Student: Which surface of the target, ribonuclease VapC, does this 63-residue minibinder cover?

The target sequence is: MRVYVDTSALIKRVIVERESTDLEDALEEYADRHVLLASSTLAWVEVGRAVRSRYDASYGDVADEVSAALAGIAEHRMDREVISLSRRLPPNALRSLDAIHLASAVLLDVEVMVTYDRRLAEAAALAGIRCTAPGDGE

The starting binder is: MTLEEQLEATFAELRALKALSRESQARNGEDEDGLRIANAELAPAEWRIAKRIMEIKRAIQAR

The two are predicted to dock like this:
Amino acid sequence: MRVYVDTSALIKRVIVERESTDLEDALEEYADRHVLLASSTLAWVEVGRAVRSRYDASYGDVADEVSAALAGIAEHRMDREVISLSRRLPPNALRSLDAIHLASAVLLDVEVMVTYDRRLAEAAALAGIRCTAPGDGE
Amino acid sequence: MTLEEQLEATFAELRALKALSRESQARNGEDEDGLRIANAELAPAEWRIAKRIMEIKRAIQAR
Repeated sequence: MRVYVDTSALIKRVIVERESTDLEDALEEYADRHVLLASSTLAWVEVGRAVRSRYDASYGDVADEVSAALAGIAEHRMDREVISLSRRLPPNALRSLDAIHLASAVLLDVEVMVTYDRRLAEAAALAGIRCTAPGDGE
Repeated sequence: MTLEEQLEATFAELRALKALSRESQARNGEDEDGLRIANAELAPAEWRIAKRIMEIKRAIQAR
């Protein structure tokens, strides 16, 4: 089984939010079952930017927290296939960074995407990928 | 050992594990099979360290 975890989920591992406990429990269950948990190398950029913004800090001050967000997550590189597919994926409104995440999830042939981003989740559903957002709503 | 010292030591351990993880990915390739092999080698240790980091951070915040 292969599961993709986007940046909206990874951030909740290091910035405590309402959903963080439910997310942590869900990811730990996958890890205990030795499920491949993957994301994009783009996630380093996005988590880095988010953590820096949250704490108004330089990267050097938060590099370890960024690494913790990605602990136990396999990293899929943004190679030529990812870049090519990301330009082609529907729908037309899909934002560039979300398209990169979706392209990696498609190329890794994941069964599930963990995301709290509604636009990414809708695009993933069109690609036949089931999405979960642990703790979202209730 | 203070909570801050524990956190710094645990971060150092994570840095070492991430370096090993990157080496494992380089050896095993970038496709789904290679990522699976590299993840199986080191991810359990990285998960334990990440959990410990969060526990220490929560303890610091509770003070």

Tutor: Its two helices cover a patch of helices, strands and loops, where charged side chains mix with alanines and leucines. Every structure and binding effect described here is computed rather than measured.

Student: With the start as the current lead, what do K18H and K57R do?

Tutor: This candidate is expected to be a weaker binder. In helix 1, the binder's K18 touches target W44, hydrogen-bonds to the L70 backbone and pairs with E75; its K57, in helix 2, only grazes the target. No reliable pose emerges, so blaming the shorter, mostly neutral histidine is a guess.

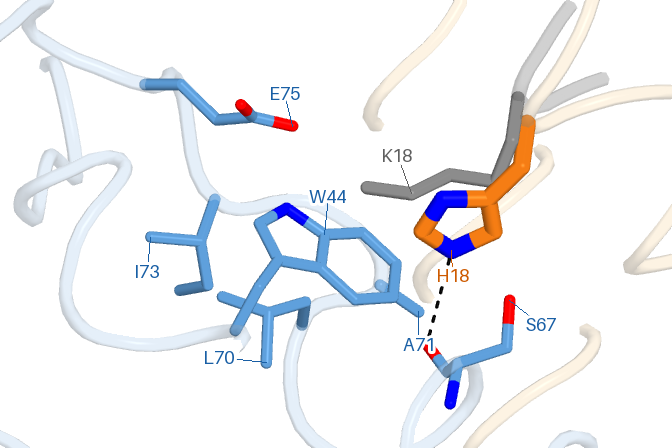
K18H near target W44, L70 and E75, with the old side chain gray, the new one orange and target residues blue. Dashes in these pictures mark polar contacts in a single prediction; the discussion ignores those that don't recur across predictions.

Student: What about F11K in helix 1?

Tutor: A weaker binder is expected. The binder's F11 rests against target D64. Lysine could in principle pair with that acid, but the complex is uncertain, suggesting that charge cannot substitute for the ring.

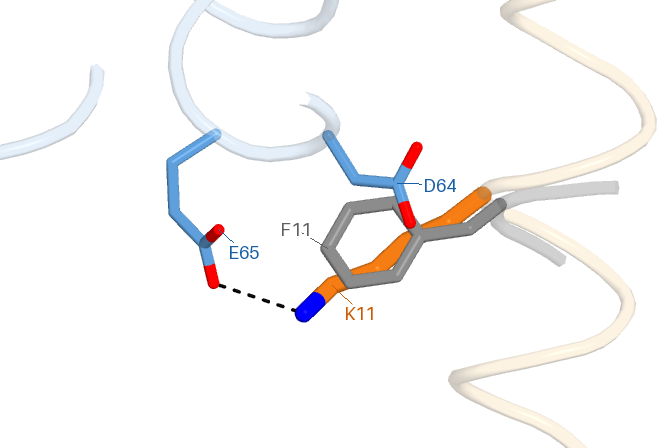
F11K beside target D64 and E65.

Student: And R36T with K57R, both in helix 2?

Tutor: Predicted binding stays about the same. Threonine removes a positive charge near target R2, and the new arginine forms a salt bridge with target E65. The binder shifts, pairing its D33 with target R2 but separating its K18 from target E75, so gains and losses may cancel.

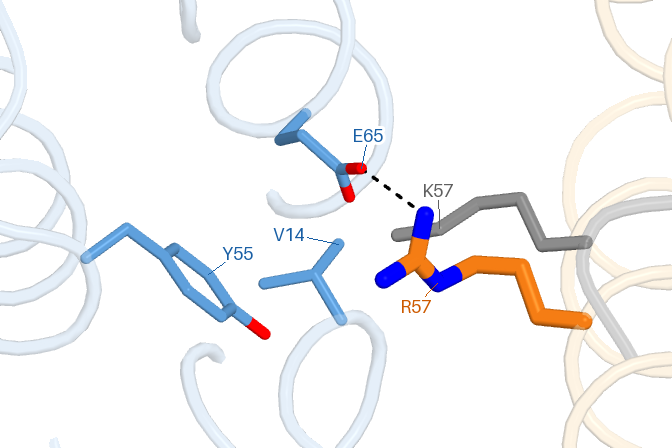
K57R near target V14, Y55 and E65.

Student: How does E32Q in helix 2 fare?

Tutor: It is expected to bind much like the current lead. Glutamine gives up the salt bridge to target R2 and hydrogen-bonds to the backbone of target L108, so a charge here seems dispensable.

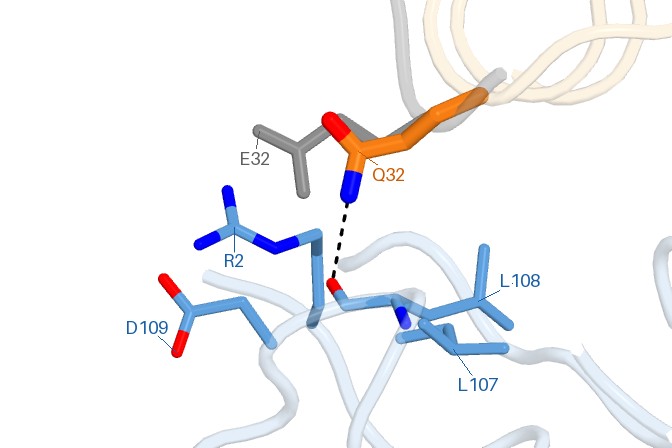
E32Q beside target R2 and L108.

Student: What happens with E46V and A50F in that helix?

Tutor: That candidate is expected to be a far weaker binder, and it cannot be placed with confidence. Valine lacks the side-chain hydrogen bond that the binder's E46 makes to the target's G72 backbone. Phenylalanine may crowd target R13 and A71, which alanine just brushes. Either replacement could be responsible.

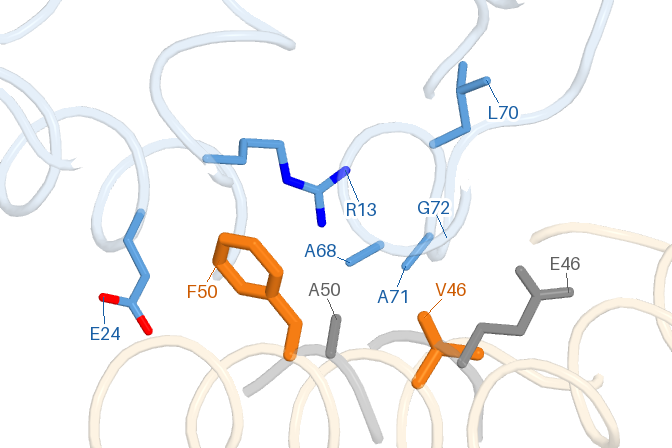
E46V and A50F near target R13, A71 and G72.

Student: And A38V, also in helix 2?

Tutor: This is expected to be a stronger binder, and it becomes the current lead. Neither side chain keeps a steady contact with the target. Elsewhere, the binder's L14 gains target A71 and its N39 loses target A74, which does not clearly explain the improvement.

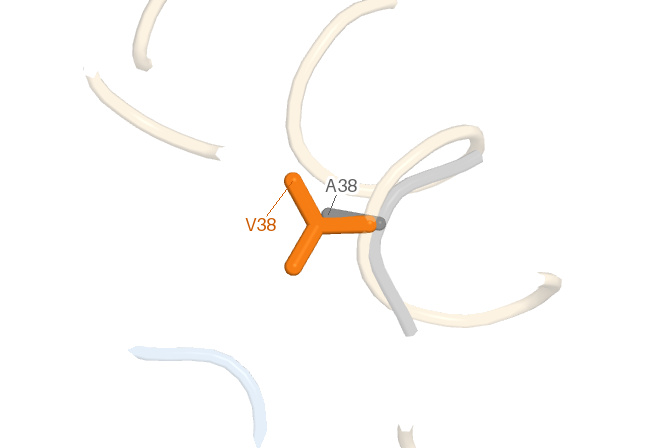
A38V, with no target residue close enough to draw.

Student: What does R15L in helix 1 do?

Tutor: We expect a much weaker binder. Leucine cannot keep arginine's salt bridge to target D64, and no dependable pose remains. That charge pair probably helps anchor the helix.

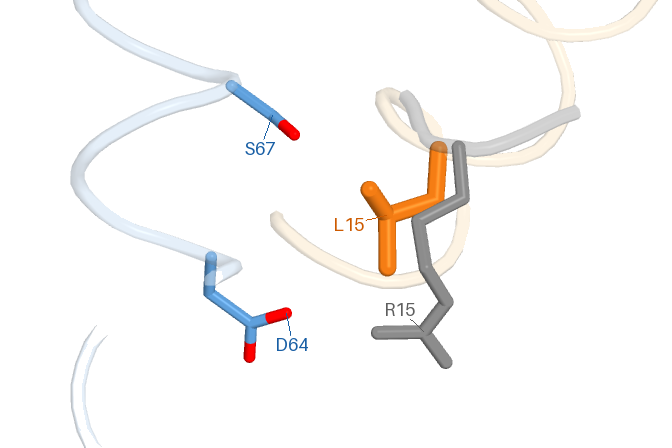
R15L beside target D64 and S67.

Student: How about F11W?

Tutor: It is expected to be a far weaker binder. The packing against target D64 gives way to an uncertain complex. Tryptophan is still aromatic, but its double ring may be too bulky here.

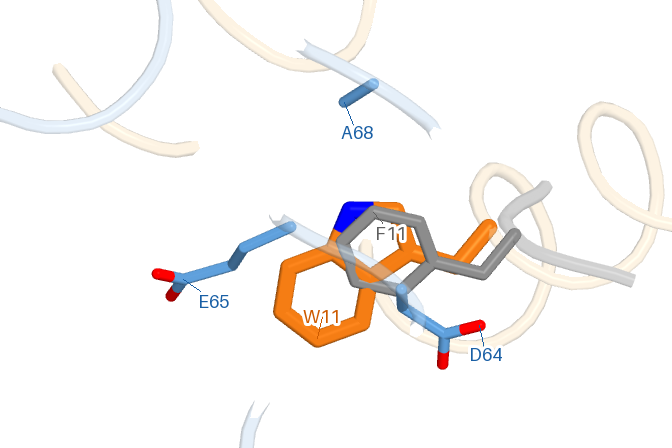
F11W near target D64, E65 and A68.

Student: And F11V?

Tutor: Again, a much weaker binder is expected. Valine still touches target D64, and the binder's M54 even gains target V14, so the contacts alone do not explain it. Perhaps a small branched side chain covers the surface less well than a flat ring.

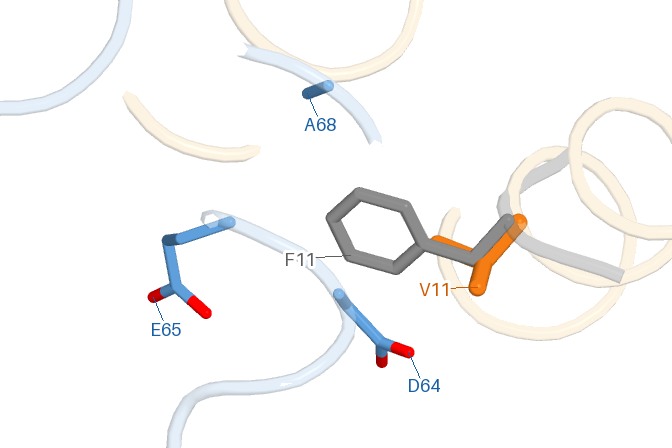
F11V near target D64, E65 and A68.

Student: What comes of L14W, one turn along?

Tutor: The candidate is expected to be a weaker binder. Tryptophan keeps leucine's contacts with target S67, A68 and A71 and adds a hydrogen bond to S67. However, the binder's K18 loses its bond to the target's L70 backbone. Despite gains elsewhere, the bulk may disturb how the helix sits.

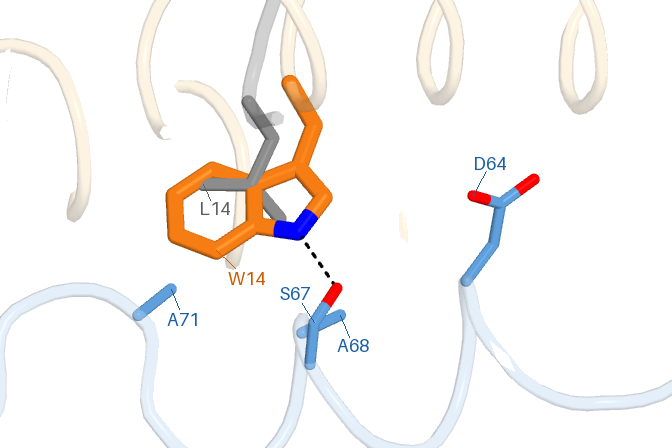
L14W beside target S67, A68 and A71.

Student: What about F11E?

Tutor: A far weaker binder is expected, with no trustworthy pose. Glutamate removes the ring and would put a negative charge beside target D64 and E65, where repulsion is likely.

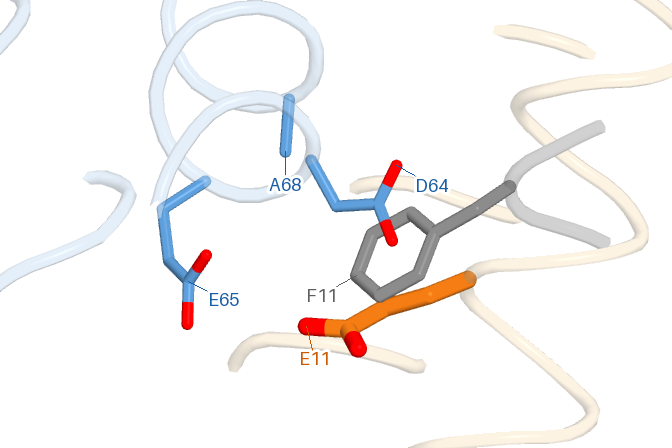
F11E near target D64, E65 and A68.

Student: How do L35K and E46A in helix 2 compare?

Tutor: Expected binding is essentially unchanged. Lysine trades leucine's packing on target L36, A74 and H76 for L108 and sits near the like-charged R2. Alanine keeps target A71 but loses G72. The binder shifts, its D33 pairing with target R2 and its R36 bonding backbone to backbone with target E75, which may compensate. Neither replacement is kept.

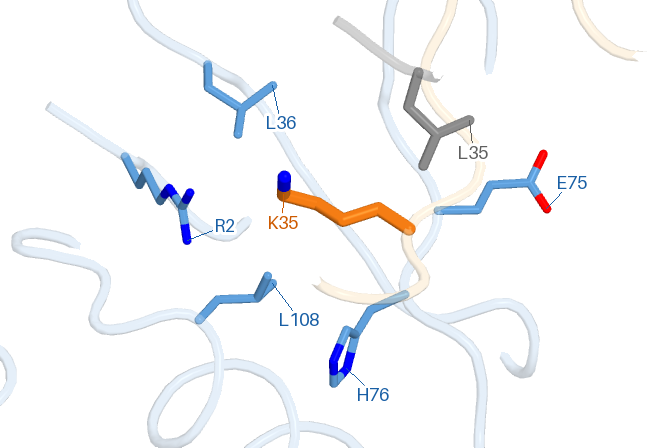
L35K near target R2, L36, H76 and L108, with the old binder laid onto the new pose.

Student: And E32L?

Tutor: It is expected to be a stronger binder, so it joins A38V in the current lead. Leucine lies against target R2 without glutamate's salt bridge. An exposed ion pair often contributes little, and nonpolar contact with arginine's carbon chain may be worth more. That would also fit the neutral result for polar glutamine.

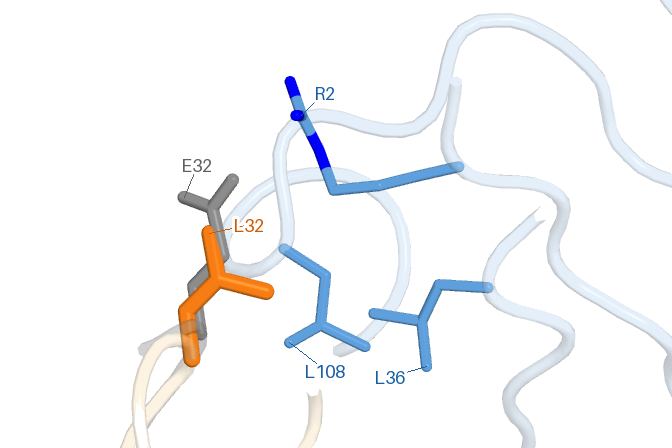
E32L beside target R2, L36 and L108.

Student: What does L14I do?

Tutor: Here we expect a weaker binder. In the current lead, leucine touches target S67 and A68, whereas isoleucine touches A71 instead. Branching next to the backbone probably fits these small residues less well.

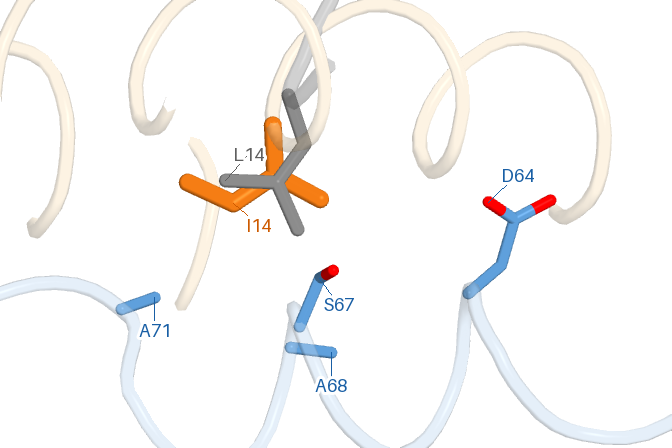
L14I beside target S67, A68 and A71.

Student: And F11Y?

Tutor: Predicted binding holds level, and phenylalanine stays. Tyrosine also rests on target D64. Of the replacements tried here, only this one is tolerated, which suggests a preference for a single six-membered ring.

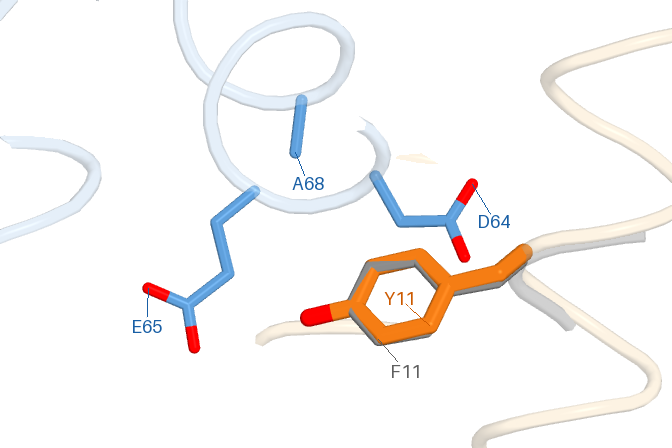
F11Y near target D64, E65 and A68.

Student: What about R36T with W47V in helix 2?

Tutor: This candidate is expected to be a far stronger binder, and both replacements enter the current lead. Threonine removes the like charge near target R2. Tryptophan spans target R13, L27, A31, L37 and G72, while valine sits compactly on L27, E28 and A31. Meanwhile, the binder's K18 leaves target E75 and bonds to the S67 backbone. The smaller side chain may let the helices settle differently. R36T gives no net gain alongside K57R, which hints at valine, but neither replacement is tested alone.

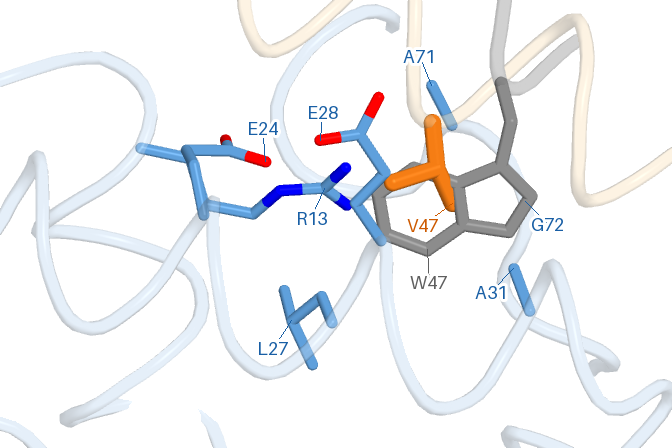
W47V near target R13, L27, E28, A31 and G72.

Student: How does A50R, a turn further on, fare?

Tutor: It is expected to be a weaker binder. Alanine hardly reaches the target, whereas arginine forms salt bridges with target E24 and E65 and touches R13, A68 and A71. It also brings its charge close to R13, and the binder's K18 loses its bond to target S67. Repulsion and crowding may outweigh the added contacts.

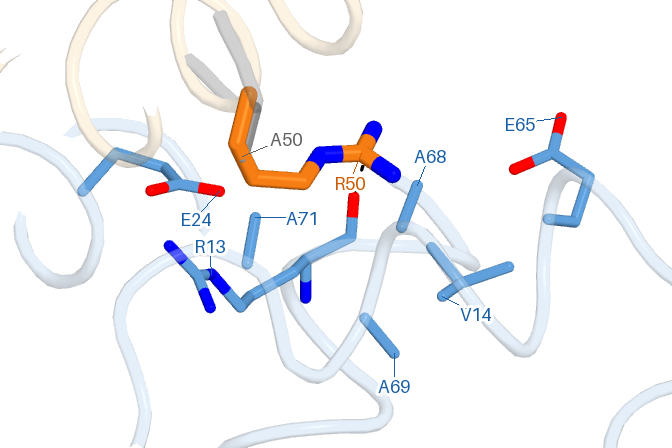
A50R among target R13, E24, E65, A68 and A71.

Student: And V47T with K51R in the same helix?

Tutor: A weaker binder is expected, although both positions keep their partners. Threonine touches target L27, E28 and A31, and arginine still pairs with target D25 and E28. A hydroxyl may suit that partly nonpolar patch poorly, but the two effects cannot be separated.

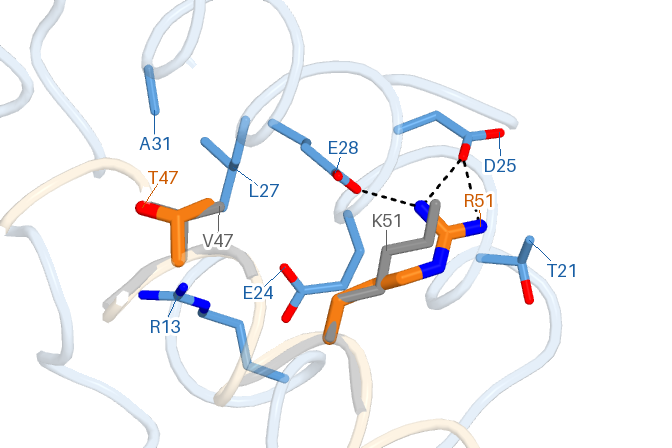
V47T and K51R near target D25, L27, E28 and A31.

Student: What does A43Y in helix 2 do?

Tutor: That candidate is expected to be a weaker binder. Tyrosine keeps alanine's contact with target G72, adds A31 and hydrogen-bonds to the V35 backbone. But the binder's K18 loses its bond to target S67, and its loop residue E30 loses a salt bridge to target R77. The ring may prop the surfaces apart.

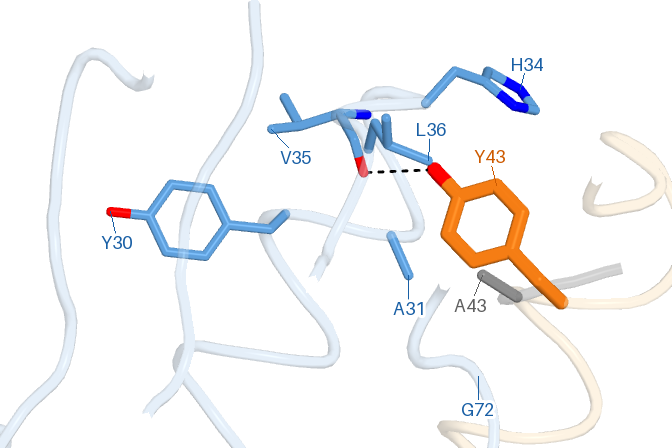
A43Y near target A31, V35 and G72.

Student: Which candidate ranks best overall?

Tutor: The one carrying E32L, R36T, A38V and W47V. It is expected to be a far stronger binder than the start, and its interface is modelled with confidence.

Its sequence is: MTLEEQLEATFAELRALKALSRESQARNGEDLDGLTIVNAELAPAEVRIAKRIMEIKRAIQAR

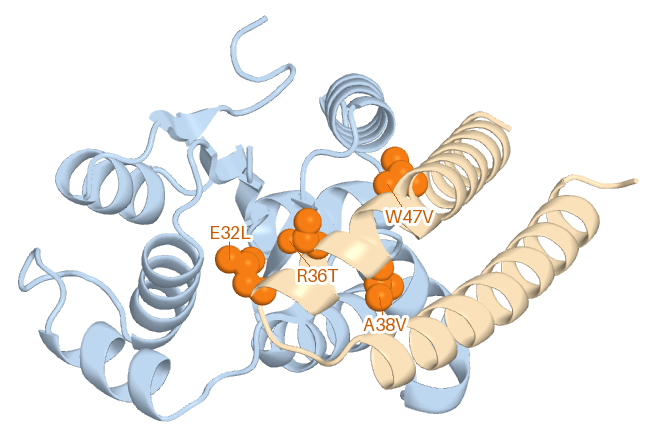
The final complex, with the target pale blue, the binder pale orange and the side chains of E32L, R36T, A38V and W47V as orange spheres.

Student: So what does this target want from a binder?

Tutor: On the binder's first helix, the predictions favor phenylalanine or tyrosine at 11 and arginine at 15, both against target D64, with leucine at 14 and lysine at 18 over the target's small residues from S67 to A71.

On the second, they favor leucine at 32 against target R2, valine at 38 for unclear reasons, and threonine at 36 combined with valine at 47, the latter against target L27 and A31. The best candidate also keeps E46 by target G72, while its R48, K51 and K57 pair with target acids.

They disfavor charged, smaller or bulkier side chains at binder position 11, isoleucine or tryptophan at 14, leucine at 15, and large side chains in place of the alanines at 43 and 50, even where these add contacts.